Design review of a minibinder against a PaaI family thioesterase

The target is a PaaI family thioesterase from Alphaproteobacteria.

Target sequence: MTHDPIPMIQSIIDHPEMSDGAPPFTRRMGFDKYMRFTRVAVGEFDLEWTVEQELCHVDGFVQGGITVVVADVAQSFAFWSTSTTPEAYSTTDFHTRYLRPIRAGKVVRVESRVNNRSKRTAAIESRFMDSETGKLLAIVTGGWVVVERNIG

Starting binder sequence: ESLVSLIRRLIKVAKQPKSKKSDKEVASLHKKIKKALLSGKSPKSDEAFAFRALRKIYKDAKKSGKNKELEKHAKKLLKLMKKDLGFPAWSNFF

Modelled complex:
Amino acid sequence: MTHDPIPMIQSIIDHPEMSDGAPPFTRRMGFDKYMRFTRVAVGEFDLEWTVEQELCHVDGFVQGGITVVVADVAQSFAFWSTSTTPEAYSTTDFHTRYLRPIRAGKVVRVESRVNNRSKRTAAIESRFMDSETGKLLAIVTGGWVVVERNIG
Amino acid sequence: ESLVSLIRRLIKVAKQPKSKKSDKEVASLHKKIKKALLSGKSPKSDEAFAFRALRKIYKDAKKSGKNKELEKHAKKLLKLMKKDLGFPAWSNFF
Repeated sequence: MTHDPIPMIQSIIDHPEMSDGAPPFTRRMGFDKYMRFTRVAVGEFDLEWTVEQELCHVDGFVQGGITVVVADVAQSFAFWSTSTTPEAYSTTDFHTRYLRPIRAGKVVRVESRVNNRSKRTAAIESRFMDSETGKLLAIVTGGWVVVERNIG
Repeated sequence: ESLVSLIRRLIKVAKQPKSKKSDKEVASLHKKIKKALLSGKSPKSDEAFAFRALRKIYKDAKKSGKNKELEKHAKKLLKLMKKDLGFPAWSNFF
């Protein structure tokens, strides 16, 4: 029997109101209110992020590290979408290019794509785009490793 | 009746205090959910929703200790889904 994570991820997209085991930090960060998961396919995960004022500096621009937190969430689902066996995985690095400021009140489309997946590693890229204009706001690349395979 | 509809009914019953009426309804829903799961006619994403819901119901019932019948039925359905339908319990976020 082939392990396929897509139905589980799709159910999270389709039924976001069910808060079955979401980590507490997601509620503390407001992600249960301000992120909407929109699409999954093998090696692909999309979400929309509504930028809340509490995550911004006094000038209304989002704190840059928050962008990486959002990418971490999005990329973990993109990684999961490629799994063929139950596995635990973790990040090894992020690299971020901040291209345009991200302002409070904006809806940001975050599209994450697995560029390369080996047995134990993945390289994943997230593109942050203004949902209204389509302009690219940031790019986050992440390195991921499987820390344990066949858990379960 | 659809698998999702049956599961939503179970979620509603799970929020009620334990009673003879609720025990009968849980047993009835168990049979219907099992039949729907074994039919193979539900989309995989609906089966995934059922798995998530049953896991939460089981976890909550086990933690409270106040409804052993609900706990038992949820556990049996989860075992069916793991053994016969290949659903893992894994999630980095769930």

All structures and effects on binding described here are a prediction model's estimates, and none has been measured.

Round 1 applies R52->E, D84->A, G86->A and F93->Y to the starting binder, the first baseline, and ranks lower. Binder R52, in helix 3, lies against target M8, S11, I12 and M18, makes hydrogen bonds there and forms a salt bridge with target D20. The variant has no reliable pose. A negative charge facing that aspartate is a plausible cause, though the other edits may contribute.

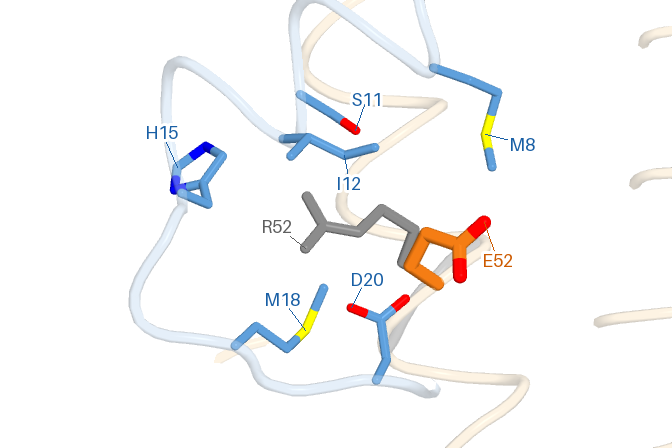
R52->E overlaid on the baseline pose, with the old side chain gray, the new one orange and target residues including S11, M18 and D20 blue. Each close-up shows one of several predicted models, with close polar atoms joined by dashes; a bond that most other predictions lack is treated as absent in the text.

Round 2 tries F93->W, which is predicted to be harmless but no improvement. The phenylalanine in the binder's C-terminal loop only grazes the target, while the larger indole rests against target P23, T26, F37, V73 and F77. However, the pose shifts and binder R8 loses its bonds to target H15 and E17, which may cancel the gain. The baseline stays.

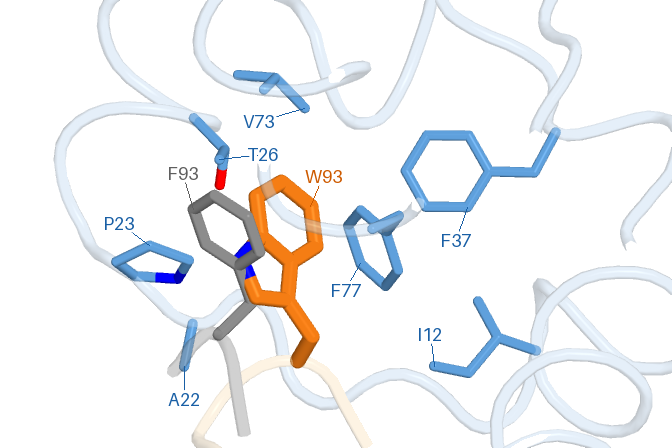
F93->W among target P23, T26, F37, V73 and F77.

Round 3 pairs S91->D with N92->P and is predicted to bind better. Neither old loop residue has a steady contact, whereas both new ones touch target W80, and the proline also reaches target Y89. Proline may stiffen the loop while offering its ring to these aromatics, but the two effects cannot be separated. Both edits enter the baseline.

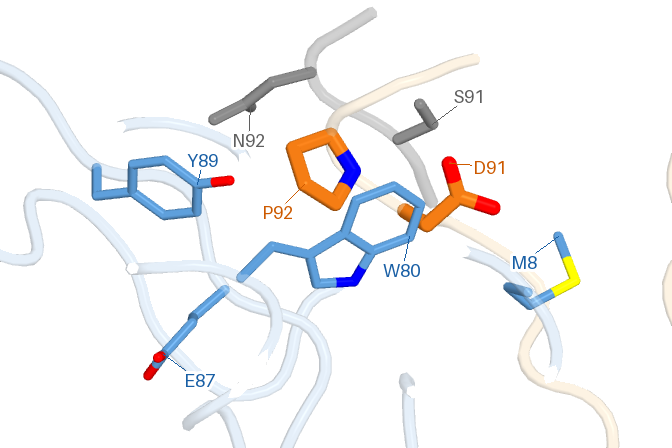
S91->D and N92->P near target W80 and Y89.

With I11->V, K44->M, R52->M and A53->E, round 4 ranks far lower and is discarded. In the baseline, binder K44 touches target P7 and binder A53 touches target M18; the variant cannot be placed with confidence. Methionine lacks arginine's side-chain hydrogen bond donors, and glutamate brings charge to a nonpolar contact, so either could be responsible.

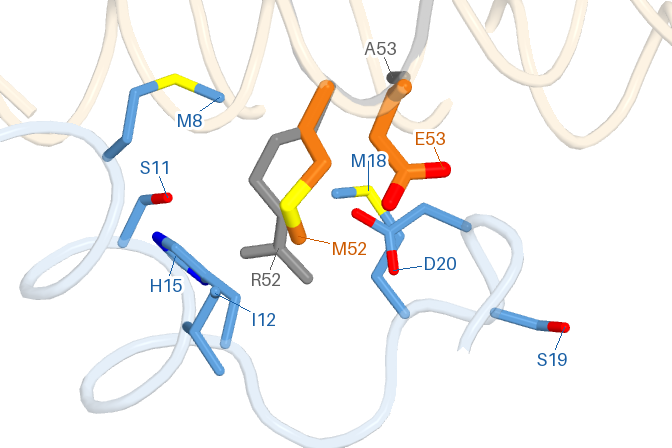
R52->M and A53->E overlaid on the baseline pose beside target S11, M18 and D20.

Round 5 combines R8->K, R52->K, A53->L and W90->F and is predicted to bind far worse, leaving the baseline unchanged. All four positions contact the target, with binder W90 lying on target P86, E87, A88 and I151. No trustworthy pose remains. Lysine keeps arginine's charge but not its broad, flat hydrogen-bonding group, so even conservative-looking edits may remove something useful.

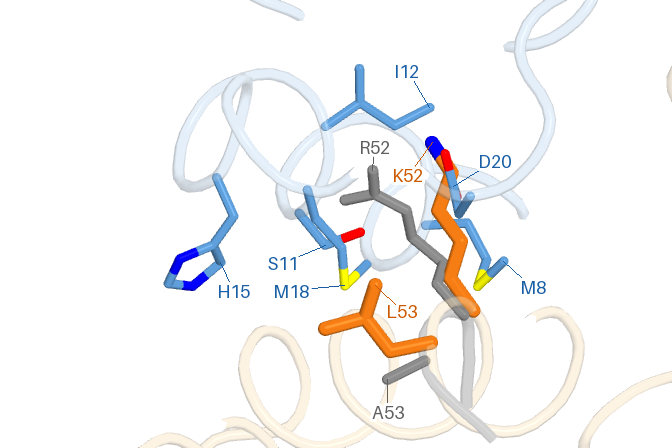
R52->K and A53->L on the baseline pose, near target S11, H15, M18 and D20.

Round 6, with F49->W, R55->E, A89->L and D91->Y, is far inferior by the score and is dropped. Beforehand, binder F49 covers target H15 and M18, and binder D91 meets target W80. Added bulk could crowd either site, but the new pose is too uncertain to tell.

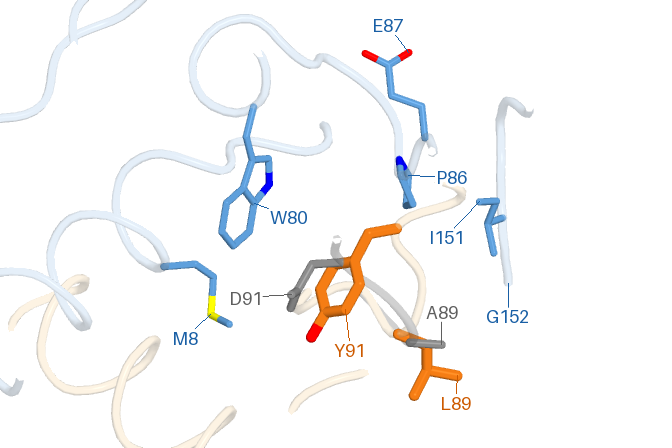
D91->Y and A89->L on the baseline pose, with target W80, P86 and G152.

Round 7 makes R52->W, K56->T, W90->A and F93->I, and ranks lower. In a shifted pose, binder W52 and T56 hydrogen-bond to the backbones of target M8 and M18 respectively. Binder A90 holds nothing steadily, and I93 gives up the phenylalanine's current contacts with target I12, A22, F77 and W80. The new helix contacts apparently do not offset the losses, and none of the edits is kept.

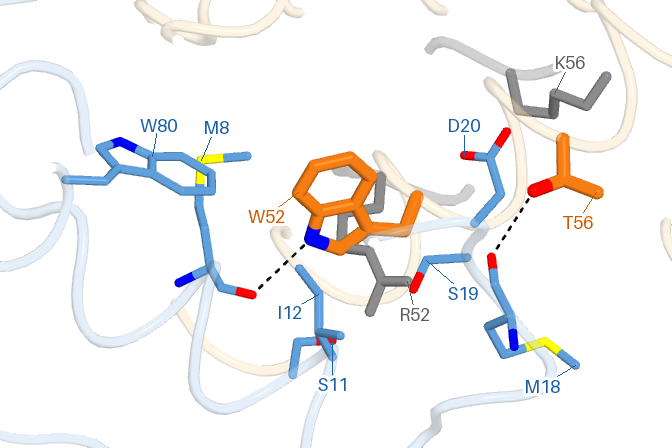
R52->W and K56->T with target M8, I12, M18 and W80.

In round 8, F49->S and P92->F are together predicted to be harmful. Binder S49 keeps target H15 but loses target M18, while binder F92 keeps target Y89 and trades target W80 for A88. Either lost contact, or a looser loop without proline, could account for this. The baseline holds.

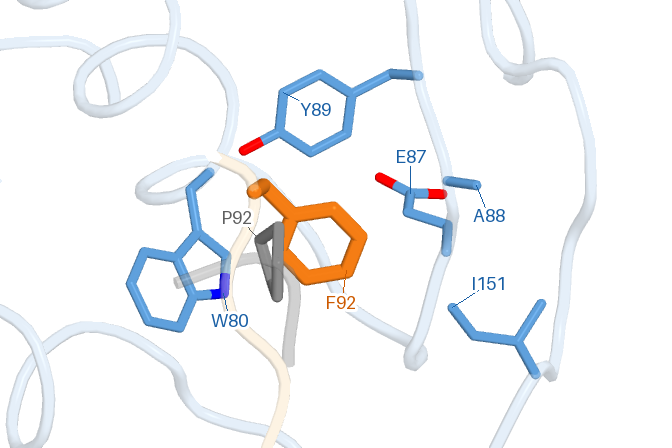
P92->F beside target W80, A88 and Y89.

Round 9 introduces A48->L, A53->L, D91->L and F93->Y, ranks far lower and is set aside. Binder A48 sits against target P7 and M8, and binder A53 against target M18. Leucines may be too large for these close approaches, although without a dependable pose the loop edits remain suspects too.

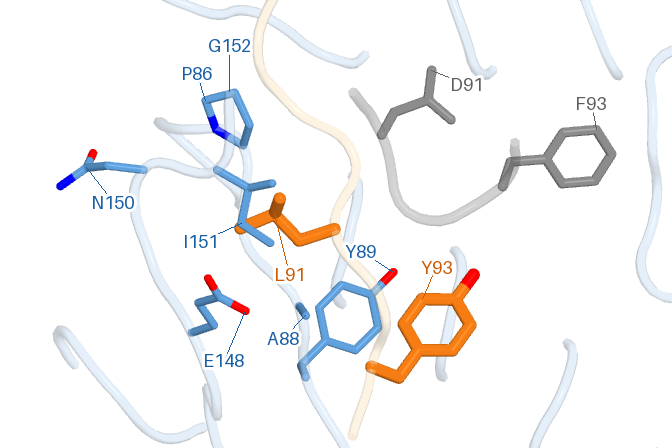
F93->Y and D91->L overlaid on the baseline pose, with target A88, Y89 and I151.

Round 10 tests F94->Q alone, and it is predicted to be helpful. The binder's terminal phenylalanine only brushes target D20, and glutamine has no steady contact, but binder R55 gains a salt bridge to that aspartate. The benefit seems indirect, perhaps from replacing an underused hydrophobic ring with a group suited to water. Q94 joins the baseline.

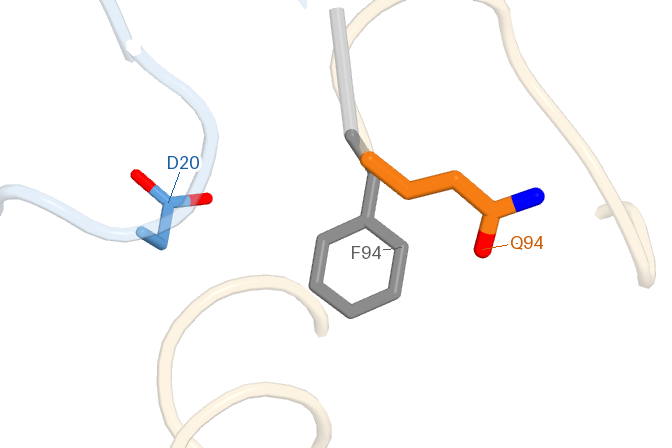
F94->Q with target D20.

Round 11 carries R52->L and A53->D and is predicted to bind far worse, so neither edit is adopted. Binder R52 by now hydrogen-bonds to the backbones of target S11, H15 and M18, which a leucine side chain cannot do. Aspartate also puts charge beside target M18. Both explanations are tentative, since the variant finds no convincing pose.

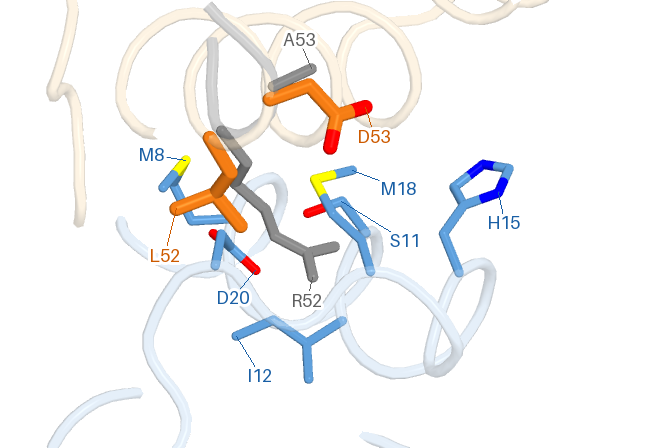
R52->L and A53->D on the baseline pose, facing target S11, H15, M18 and D20.

The single edit of round 12, F49->N, ranks far lower and is not kept. Asparagine gains a hydrogen bond to target S11 but abandons the ring's packing on target H15 and M18, and binder F93 loses target I12. The polar bond appears to be poor compensation for uncovering that surface.

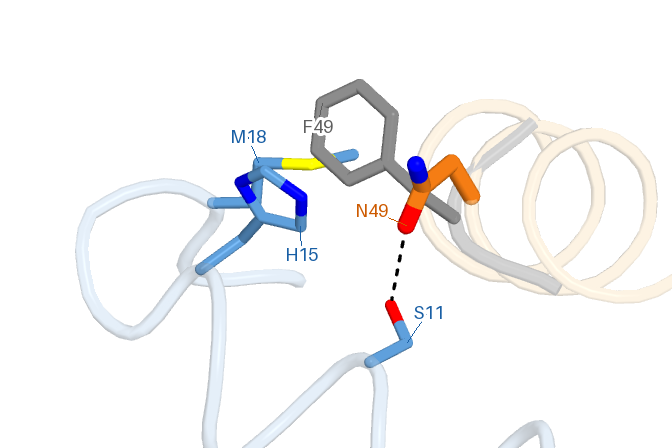
F49->N with target S11, H15 and M18.

Round 13 makes only W90->F and is far inferior by the score. The smaller ring touches the same target residues, E87, A88 and I151, and the only contact lost is between binder F93 and target I12. The contacts hardly explain so large a drop; the indole may help position the loop. Binder W90 stays.

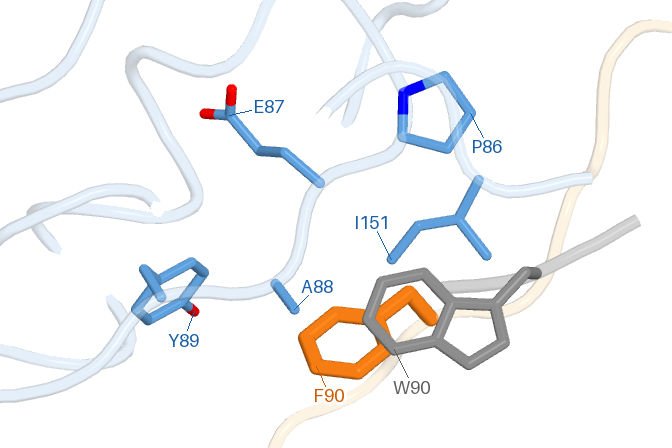
W90->F against target E87, A88 and I151.

Round 14 couples W90->Y with P92->N and is predicted to be very harmful. Binder Y90 keeps target I151 but exchanges target E87 and A88 for P86. Binder N92 stays on target W80 and hydrogen-bonds to target E87 and Y89, while binder R52 loses its bond to target H15. The shapes of tryptophan and proline may matter more than added polar bonds, and the baseline retains both.

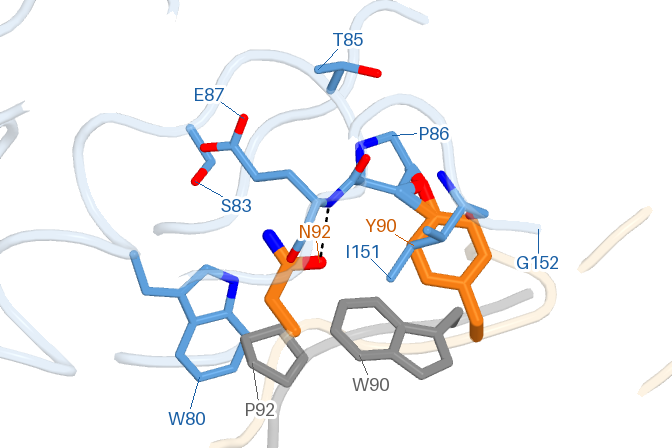
W90->Y and P92->N near target W80, P86, E87 and I151.

Round 15 brings together V4->Y, F49->T, K56->H and F93->W, and ranks higher. In helix 1, binder Y4 hydrogen-bonds to target H15 and lies against it and target M18, where valine had no steady contact. Binder T49 bonds to target S11, as asparagine did, yet still covers target H15 and M18, perhaps thanks to its methyl group. Binder H56 stays on target D20, although binder R52 loses its salt bridge there. Binder W93 adds target P23, T26 and F37 while keeping target I12, A22, F77 and W80. That edit was neutral alone on an earlier baseline, and no single edit can take the credit here. All four are carried forward.

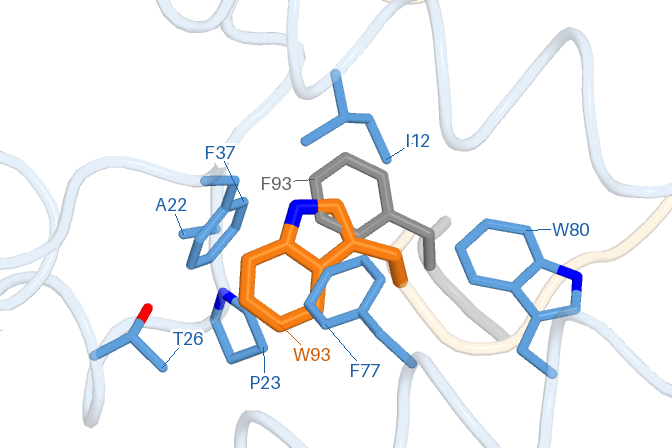
F93->W among target I12, P23, T26, F37, F77 and W80.

Round 16 tries A48->G and is predicted to bind far worse. Alanine's methyl group nestles against target P7 and M8, which glycine only skims. Glycine may also destabilize helix 3, and new contacts from binder S45 to target D14 do not rescue it. The alanine remains.

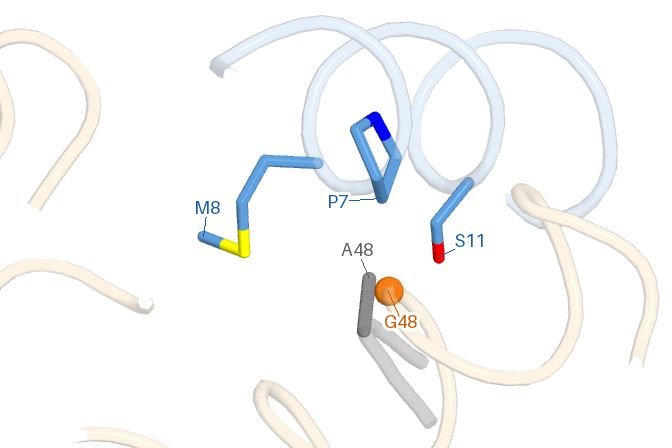
A48->G beside target P7, M8 and S11.

Round 17 applies H56->K, W90->Y, P92->G and W93->Y, and ranks far lower. Binder K56 still touches target D20, and binder Y90 spreads onto target W80, P86 and Y89, but binder G92 and Y93 have no steady contacts. Release of the loop's end from the target's aromatic surface is a likely cause. The baseline stands.

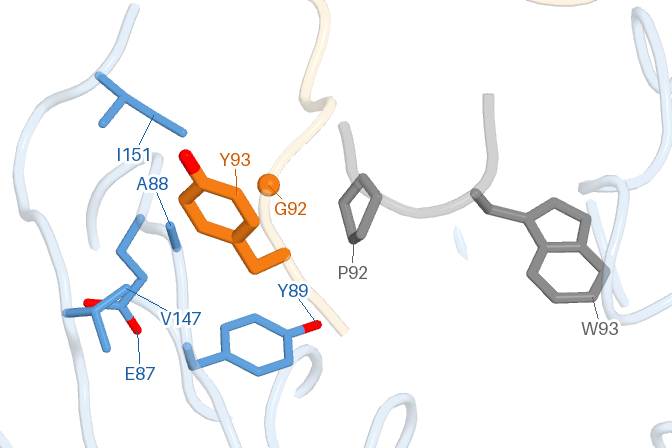
W93->Y and P92->G, with the old binder overlaid on the new pose, near target E87, Y89 and I151.

The best design overall comes from round 15. It carries V4->Y, F49->T, K56->H, S91->D, N92->P, F93->W and F94->Q, ranks far higher than the start and has a confidently predicted interface.

Final binder sequence: ESLYSLIRRLIKVAKQPKSKKSDKEVASLHKKIKKALLSGKSPKSDEATAFRALRHIYKDAKKSGKNKELEKHAKKLLKLMKKDLGFPAWDPWQ

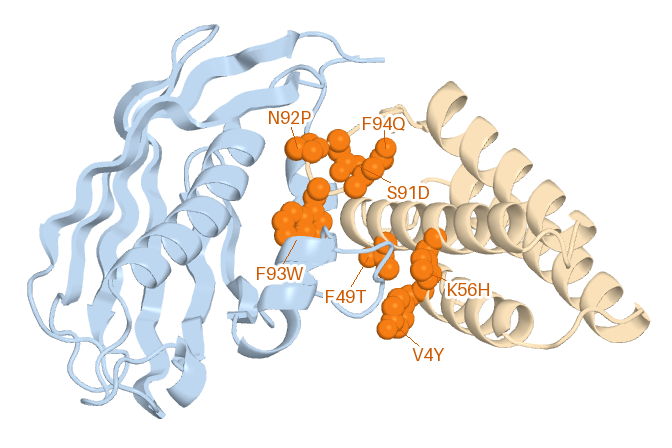
The whole final complex, with the target pale blue, the binder pale orange and side chains that differ from the start as orange spheres.

The predictions favor a binder that holds two areas of the target. Along target P7 to D20, they favor alanine at binder position 48 and a residue at 49 that covers both target H15 and M18, as threonine and phenylalanine do, with binder Y4 alongside. Binder R52 appears central, probably more for its packing and hydrogen bonds than for its salt bridge, which the best design lacks. Every variant replacing it ranks lower, though none replaces it alone.

On the target surface that includes F37, F77, W80, Y89 and I151, the predictions favor a binder loop with tryptophan at 90, aspartate and proline at 91 and 92, a nonpolar aromatic ring at 93 and polar glutamine at 94. The clearest things to avoid in the binder are glycine at 48, asparagine at 49 and phenylalanine at 90, each predicted to be very harmful alone. Acidic or bulkier residues at 53 and tyrosine at 90 or 93 also look unfavorable, on the weaker evidence of combined edits.